# Designing an antibody against Actinomadura LexA

The target is the LexA repressor from Actinomadura, or possibly a single domain of it. LexA proteins are best known for regulating the bacterial response to DNA damage.

Target sequence: MDWAKIIKGRALIRAEVTGASMLPALRPGDRLVVLSGGDVAAGDLVVARRPDDPETVIVKRATFRDGDGWWLESDNQDAPGRRDSWDFGAVPDGRVLGRAVARYRPLRRVGLLRRARR

The binder is an antibody Fv, with heavy and light chains each numbered sequentially.

Starting design: VH: EVQLVESGGGLVQPGGSLRLSCAASGFTLSSYPIHWVRQAPGKGLEWVASILLKVGRTYYADSVKGRFTISADTSKNTAYLQMNSLRAEDTAVYYCARDLEYLYTRGSHSFGYWGQGTLVTVSS VL: DIQMTQSPSSLSASVGDRVTITCRASQDDFNFLAWYQQKPGKAPKLLIYSASNLQSGVPSRFSGSRSGTDFTLTISSLQPEDFATYYCQQRSRRGTTWTFGQGTKVEIK

Modelled complex:
Amino acid sequence: MDWAKIIKGRALIRAEVTGASMLPALRPGDRLVVLSGGDVAAGDLVVARRPDDPETVIVKRATFRDGDGWWLESDNQDAPGRRDSWDFGAVPDGRVLGRAVARYRPLRRVGLLRRARR
Amino acid sequence: EVQLVESGGGLVQPGGSLRLSCAASGFTLSSYPIHWVRQAPGKGLEWVASILLKVGRTYYADSVKGRFTISADTSKNTAYLQMNSLRAEDTAVYYCARDLEYLYTRGSHSFGYWGQGTLVTVSS
Amino acid sequence: DIQMTQSPSSLSASVGDRVTITCRASQDDFNFLAWYQQKPGKAPKLLIYSASNLQSGVPSRFSGSRSGTDFTLTISSLQPEDFATYYCQQRSRRGTTWTFGQGTKVEIK
């Protein structure tokens, strides 16, 4: 499963990870704080609508800028059913919902989500 | 059975041009990334170029940018490497390779299938 | 700009020896790392993908492991058919490029 569920809150966007495609950085069941707006940088965790299926929300790693969008990749390329920019191309900026900046569940793994170095 | 067969190698003078072919069978070329890898005599492997037909992208090693062009003809299920402005250091066996799996969980970006190679010699 | 450092460049070993080959990849890299075997006059053959996954048909004496940016190919008990040159490979996410290590030639002692 290569997608996340949006859990809407009053102050900010929240998401729950539902697949293994972002292991080890994100585990299934992780709940994330997503900041909308602002600039995406290489190495950020990005929450977006899948270009070939806009009803599907995904969480992937931004790797490089490609035109008016981002090449987004799974951290775990061996995950069953994973799909990323290798499958659907660069994700346009208009499909980006925001950056995942923190995990707030489960409590034992609460913390900031750091940009991966490239 | 997945097979890749390279052809078009030969002897060429410095500054010349050559086009290599990679005829694919047992799979649809447009469904998988295709790569060219070269090996100079007695030396290691060097990645040269890749074509990602599914998403319309090509990538090149710095050593060949501006001189080499990777392309494909899907009606012939064949990839090509156009090599221009050839230099002595381009002398190598050129292999065509395909990713192991494209839509599965098992190392889709490792080169699982290789052709036999075609020799390019750049010499006066 | 980021390079693979593969070591050693060559080694001599006897049948039955445990052989270890190391590849150091770029820092903080989530690239897939693969290992290939190549015999003279032949194309490379994929042994290990994603650092530790054994390719179908590869004997179980081959294994791969990762510690940070250090990747290791191990042959637990060297066999006569294992005398070959071994290459590691990583993929860069800065434009989707691939780099091979310099190779390790495994020779009979």

The target site includes a short helix carrying W86 and D87, strands bearing F64, D66, W71 and E73, a loop around Q77 and D78, and an arginine-rich tail. All structures and binding effects here are computed, and none has been tested experimentally. Each step mutates the best design so far and is compared with it.

## Step 1: Heavy T105K

Heavy T105K appears, in the predictions, to compromise binding. The threonine, in CDR-H3, only grazes target D78. Lysine might seem a natural partner for that acid, but the variant has no reliable pose to show what it does. The mutation is dropped.

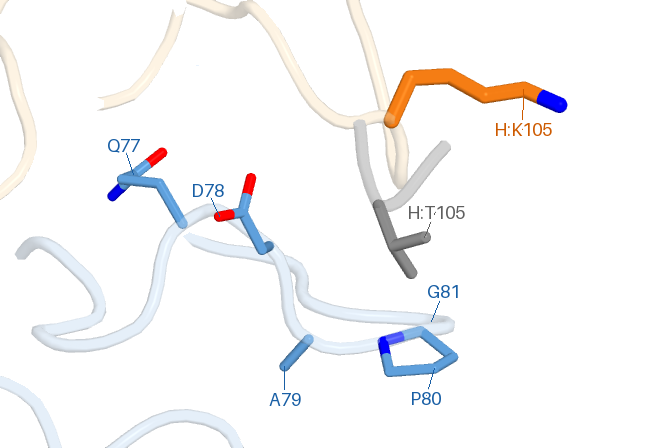
Heavy T105K near target Q77, D78 and G81, with the old side chain gray, the new one orange and target residues blue. Throughout, dashed lines are the polar contacts of just the one model drawn; the discussion ignores those that don't recur across predictions.

## Step 2: Heavy L52D and Y102Q, light R94K and T96D

Together, these mutations greatly weaken the predicted association. Heavy L52 rests against target W71 and W86, and light T96 against W86. Light R94 touches target R118, while heavy Y102 brushes target R82. No dependable pose emerges. Placing acids against tryptophans is plausibly costly, though no mutation is tested alone. The set is discarded.

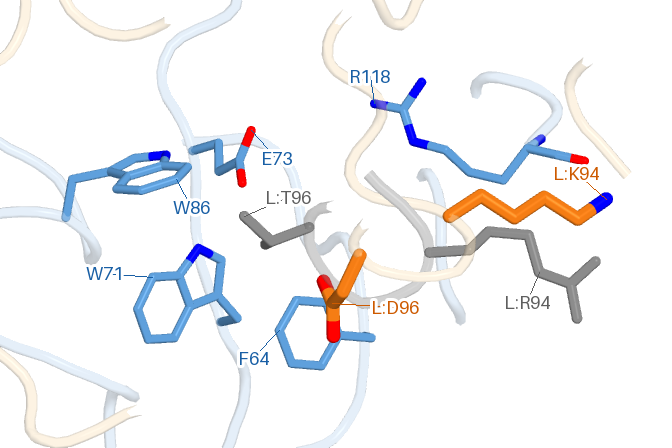
Light R94K and T96D, laid onto the earlier pose, near target W71, W86 and R118.

## Step 3: Heavy L100A

The binder bearing heavy L100A is predicted to stick better. Neither leucine nor alanine at this CDR-H3 position touches the target consistently, so contacts do not explain the gain. A smaller side chain may let the loop settle differently. This becomes the best design so far.

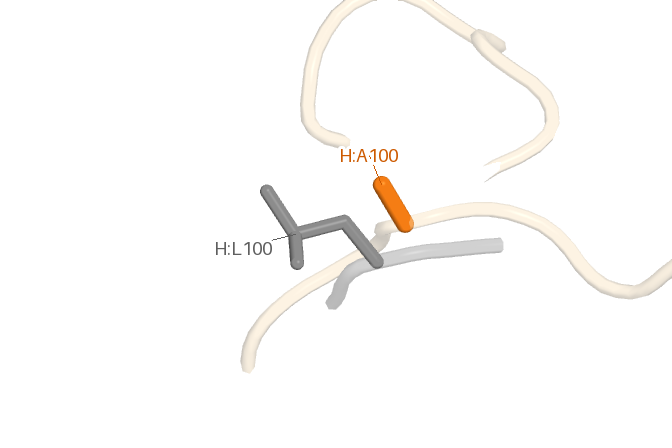
Heavy L100A, with no target residue close enough to draw.

## Step 4: Heavy V55I

With heavy V55I, the complex is expected to form less readily. In CDR-H2, valine fits against target W71, D87, F88 and G89. Isoleucine loses D87, and nearby heavy L52 loses W71, although heavy R106 picks up target D78. The extra carbon may disturb an already snug fit. Valine stays.

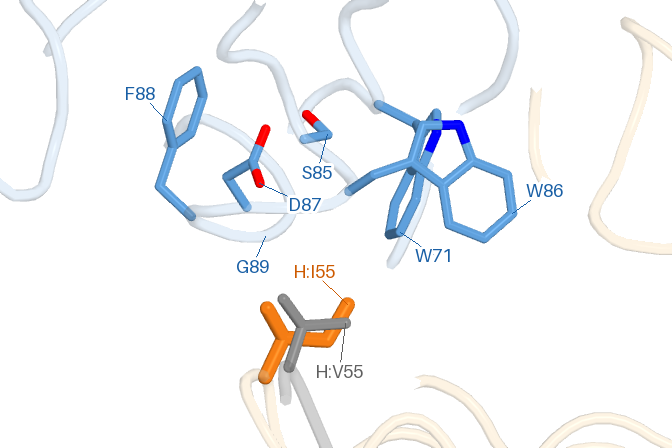
Heavy V55I beside target W71, D87, F88 and G89.

## Step 5: Heavy P33V and T105K, light D28V and G95P

This variant is predicted to be better able to bind. Heavy V33, in CDR-H1, keeps proline's contact with target W86. Heavy K105 trades threonine's contact with target D78 for a salt bridge to D87 and a hydrogen bond to the R82 backbone, despite lying near R82's positive charge. Light D28 and G95 only skim the target, and their replacements make no lasting contact.

Elsewhere, heavy R57 gains packing against target F64 and W71, and heavy Y59 against W86, while heavy L52 loses W71. T105K fared worse alone on the starting design, so its effect may depend on context, or its companions may supply the gain. All four mutations carry forward.

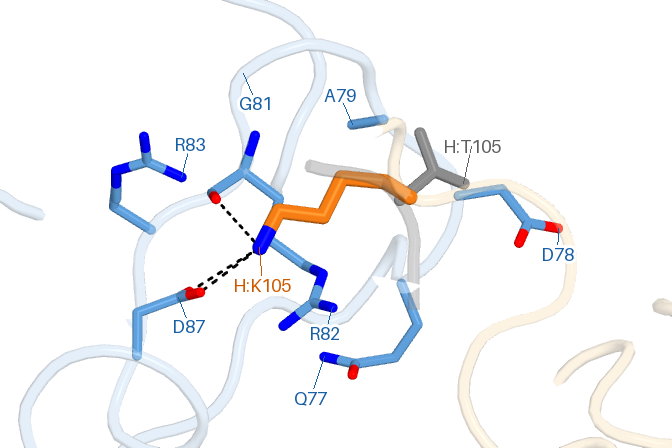
Heavy T105K near target D78, R82 and D87.

## Step 6: Heavy K105V and H109Y, light R93G and R94Y

These mutations appear to compromise modeled binding severely. They replace side chains with polar jobs: heavy K105 pairs with target D87, heavy H109 hydrogen-bonds to Q77, light R93 pairs with D75, and light R94 bonds to the backbone of A116 and R117. Losing so much at once could explain why no reliable pose results. None is kept.

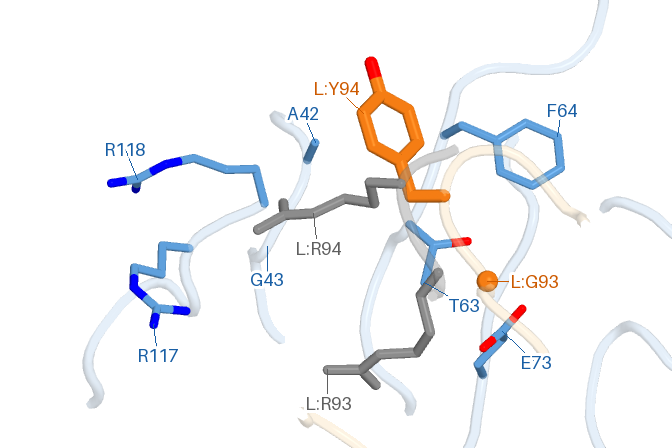
Light R94Y and R93G near target T63, E73, R117 and R118.

## Step 7: Heavy R57E

Heavy R57E sharply weakens the computed association. This CDR-H2 arginine lies against target F64 and W71 and forms a salt bridge with D66. The variant has no trustworthy pose, probably because glutamate turns attraction to D66 into repulsion and offers less surface to the rings. Arginine stays.

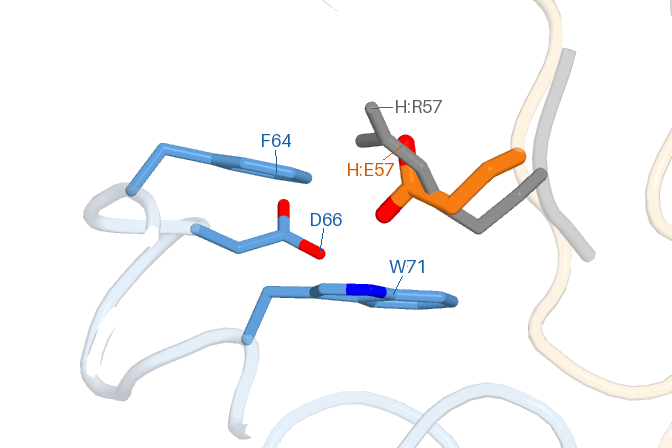
Heavy R57E, laid onto the earlier pose, beside target F64, D66 and W71.

## Step 8: Heavy V33I, V55I and K105T, light F30Y

The binder bearing this set is predicted to stick far worse. Heavy I33 still touches target W86, and heavy I55 swaps target G89 for W86. Heavy T105 gives up lysine's links to target R82 and D87, while light Y30, replacing a residue with no stable contact, just reaches D75. Heavy K54 also loses packing against target D87. V55I was already unfavorable alone, but its share here is unknown. The set is dropped.

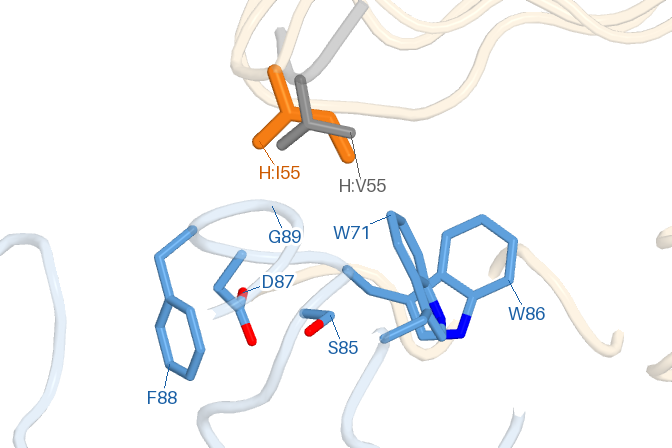
Heavy V55I near target W71, W86, F88 and G89.

## Step 9: Heavy S108R

With heavy S108R, the complex is expected to form about as readily. In CDR-H3, serine hydrogen-bonds to target R82. Arginine instead forms salt bridges with target D84 and D87 and leans on W86, but brings its charge close to R82. The gains and costs may cancel, and serine is retained.

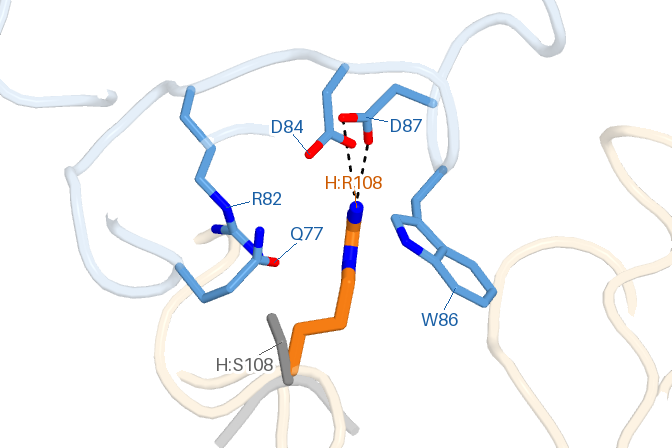
Heavy S108R among target R82, D84, W86 and D87.

## Step 10: Heavy R57L and Y59F, light Q27W and W98Y

This variant is predicted to be much less able to bind. Heavy L57 keeps target W71 but loses F64 and the D66 salt bridge. Heavy F59 extends its packing from target W86 to F64 and W71, and light W27 rests more fully than glutamine on R118. Light Y98 scarcely reaches target W86, where tryptophan packed, and heavy K105 loses its D87 pairing. The added nonpolar contact apparently cannot cover these losses, and the set is discarded.

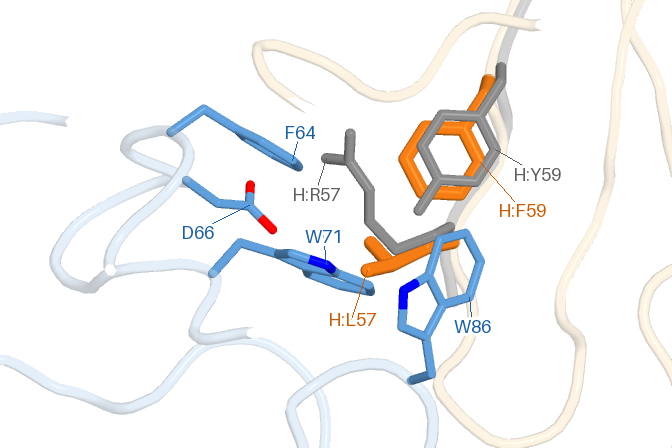
Heavy R57L and Y59F near target F64, D66, W71 and W86.

## Step 11: Heavy Y102V, K105Y and S108Y, light R93H

In the predictions, these mutations badly compromise binding. Heavy Y102 had packed against target W86 and bonded to its backbone, heavy K105 and S108 had engaged R82, and light R93 had paired with D75. No convincing pose remains. Crowding from the new tyrosines and lost charge pairs are both possible causes. Nothing carries forward.

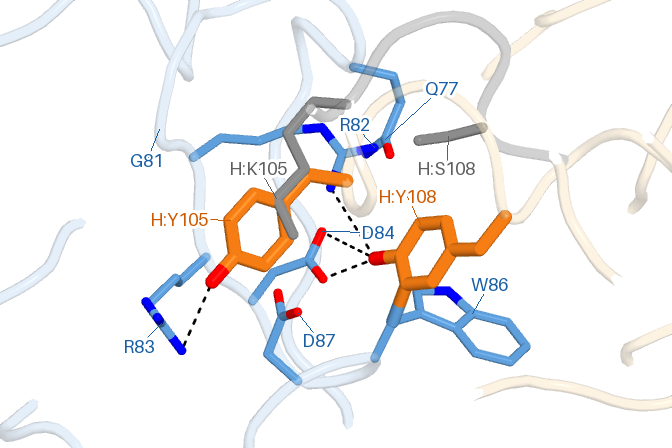
Heavy K105Y and S108Y near target R82, D84, W86 and D87.

## Step 12: Light R91E

Light R91E greatly weakens the predicted association. This CDR-L3 arginine forms a salt bridge with target E73 and lies against W86. Glutamate yields no reliable pose, likely because it sets one acid against another, much as in step 7. Arginine stays.

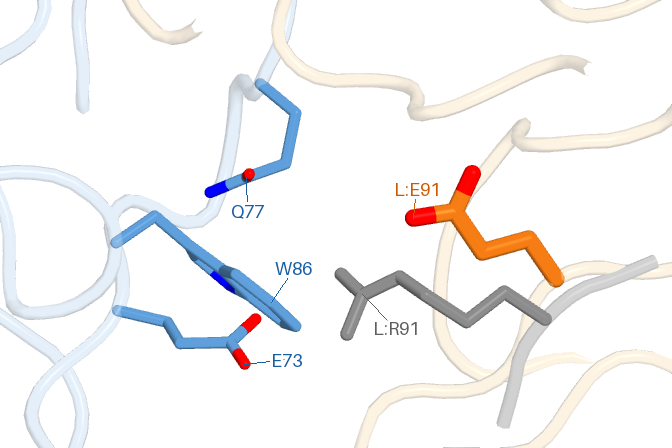
Light R91E, laid onto the earlier pose, near target E73, Q77 and W86.

## Step 13: Heavy Y59R

The binder bearing heavy Y59R is predicted to stick far worse. The CDR-H2 tyrosine packs against target W86, and the arginine variant finds no dependable pose. Although arginine can stack on aromatic rings, a flexible, charged side chain beside heavy R57 may be a poor substitute here. Tyrosine is kept.

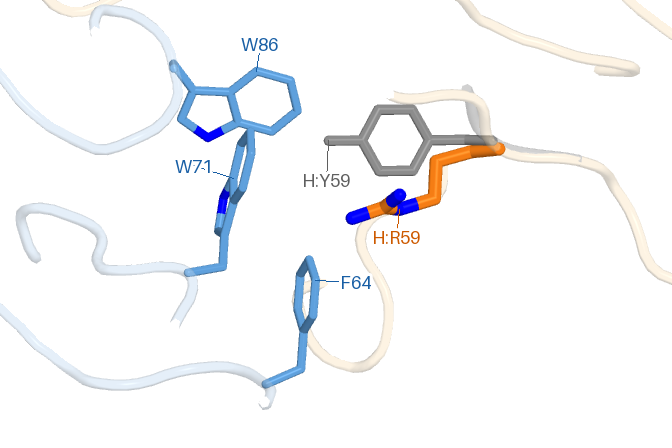
Heavy Y59R, laid onto the earlier pose, near target F64, W71 and W86.

## Step 14: Heavy Y59T and Y102N, light R94I and P95R

With these mutations, the complex is expected to form much less readily. Both shortened heavy side chains lose target W86. Light I94 still touches target R118 but loses A42, T63 and arginine's backbone hydrogen bonds to the tail. Light R95 only brushes target R118, where proline had no lasting contact. Heavy R57 also loses its salt bridge to target D66. The damage seems widely spread, and the set is dropped.

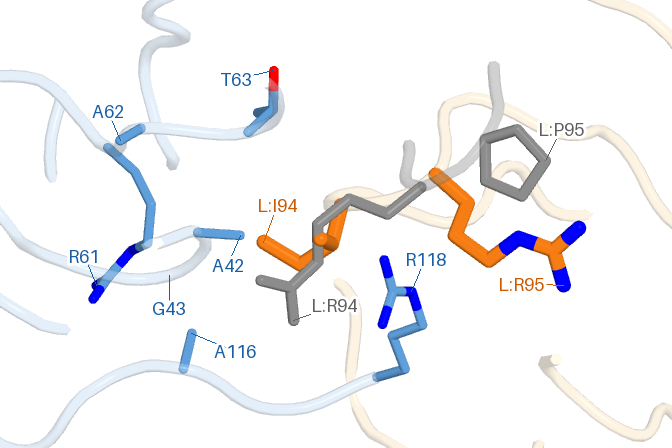
Light R94I and P95R near target A42, T63, A116 and R118.

## Step 15: Light F32D

Light F32D is predicted to leave the binder better able to bind. In CDR-L1, phenylalanine packs against target Q77, which aspartate hardly reaches. Meanwhile, light D29 gains packing and a backbone hydrogen bond with target R117, and heavy Y104 meets R83. Heavy K105 loses its D87 salt bridge, but also its proximity to R82's like charge. The benefit may be indirect, with the smaller residue letting the loop approach the tail. This becomes the best design so far.

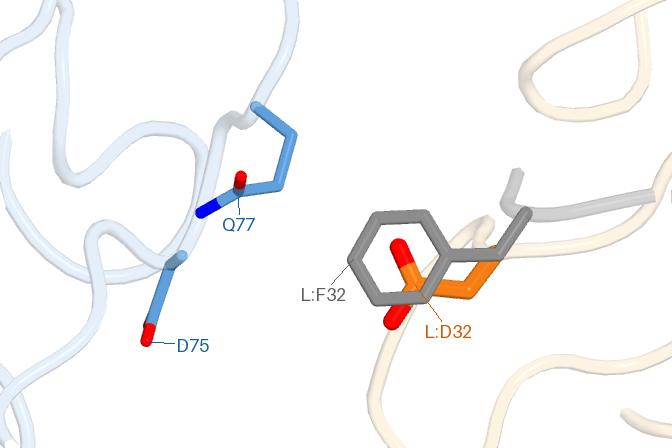
Light F32D beside target D75 and Q77.

## Step 16: Heavy G107T

Heavy G107T appears roughly neutral for modeled binding. This CDR-H3 glycine grazes target D78, and threonine grazes Q77 as well. Heavy R106 gains a salt bridge to target D87 but nears R82's positive charge, while heavy Y104 loses R83. These exchanges seem to balance, and glycine stays.

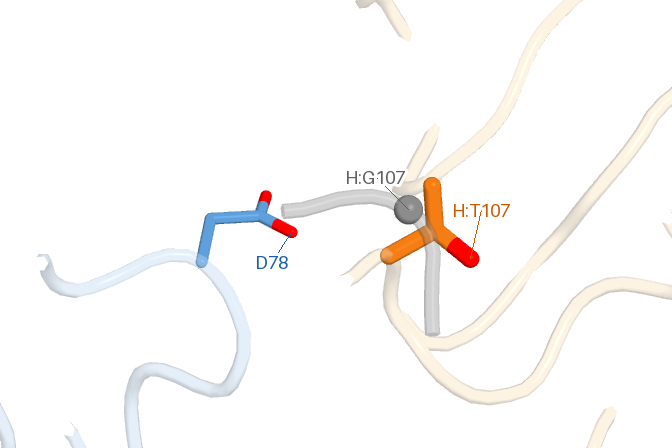
Heavy G107T next to target D78.

## Step 17: Heavy Y59G and L103R, light Y49K and T96Y

This set strongly weakens the predicted association. Heavy G59 loses target W86, heavy R103 loses leucine's backbone hydrogen bond to R82, and light K49, in the framework, loses tyrosine's packing against D78. The pose shifts, with light Y96 leaving target W86 to pack on F64 and W71 and bond to D66. Heavy R57 loses those same rings, suggesting that the new tyrosine displaces it. The set is discarded.

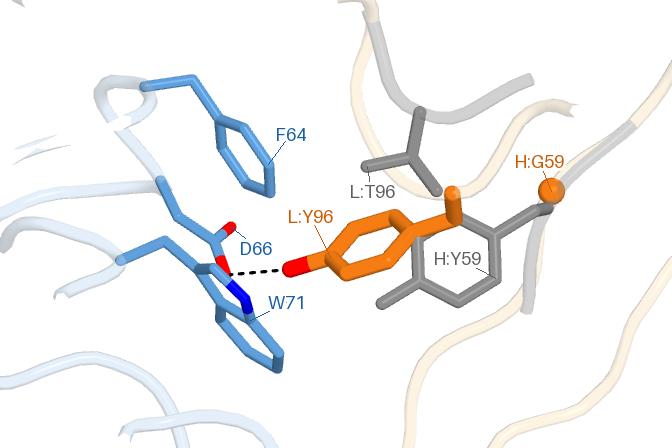
Light T96Y and heavy Y59G near target F64, D66 and W71, with the old binder laid onto the new pose.

## The final design

The best design overall comes from step 15. It carries heavy P33V, L100A and T105K with light D28V, F32D and G95P. It is predicted to bind far better than the starting design, with a confidently modeled interface.

Final sequence: VH: EVQLVESGGGLVQPGGSLRLSCAASGFTLSSYVIHWVRQAPGKGLEWVASILLKVGRTYYADSVKGRFTISADTSKNTAYLQMNSLRAEDTAVYYCARDAEYLYKRGSHSFGYWGQGTLVTVSS VL: DIQMTQSPSSLSASVGDRVTITCRASQVDFNDLAWYQQKPGKAPKLLIYSASNLQSGVPSRFSGSRSGTDFTLTISSLQPEDFATYYCQQRSRRPTTWTFGQGTKVEIK

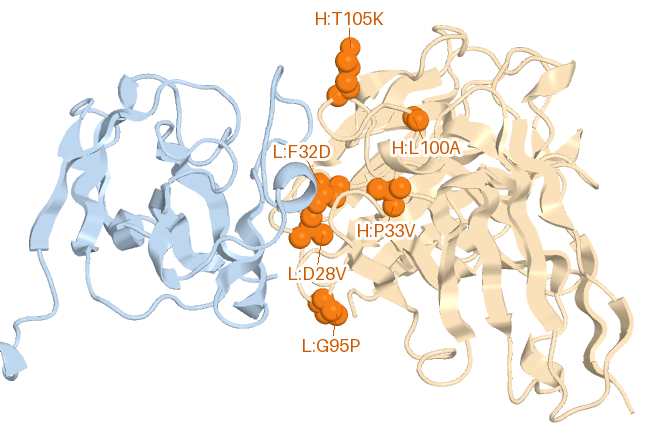
The final complex, with the target pale blue, the binder pale orange and side chains that differ from the start as orange spheres.

## What this target wants

The predictions favor nonpolar and aromatic packing around target W86, supplied by heavy V33, L52, Y59 and H109 and light T96 and W98. Beside it, compact heavy V55 suits target W71, F88 and G89 better than isoleucine does.

They also favor positive side chains facing the target's acids: heavy R57 at D66, heavy K54 at D87, and light R91 and R93 at E73. Single mutations support heavy R57, heavy Y59 and light R91 most directly.

At the edges, heavy H109 hydrogen-bonds to target Q77, light S50 and N53 to D78, and heavy S108 to R82. The target's tail is held by acidic light D29, which pairs with R114 and R117, and by light R94's bonds to its backbone. Alanine at heavy 100 and aspartate at light 32 are favored despite making little or no contact.

The models argue against acids facing target D66 or E73, and against stripping the packing from W86. They also give little reason to add salt bridges beside target R82, where new pairings alone bring no clear gain in predicted binding.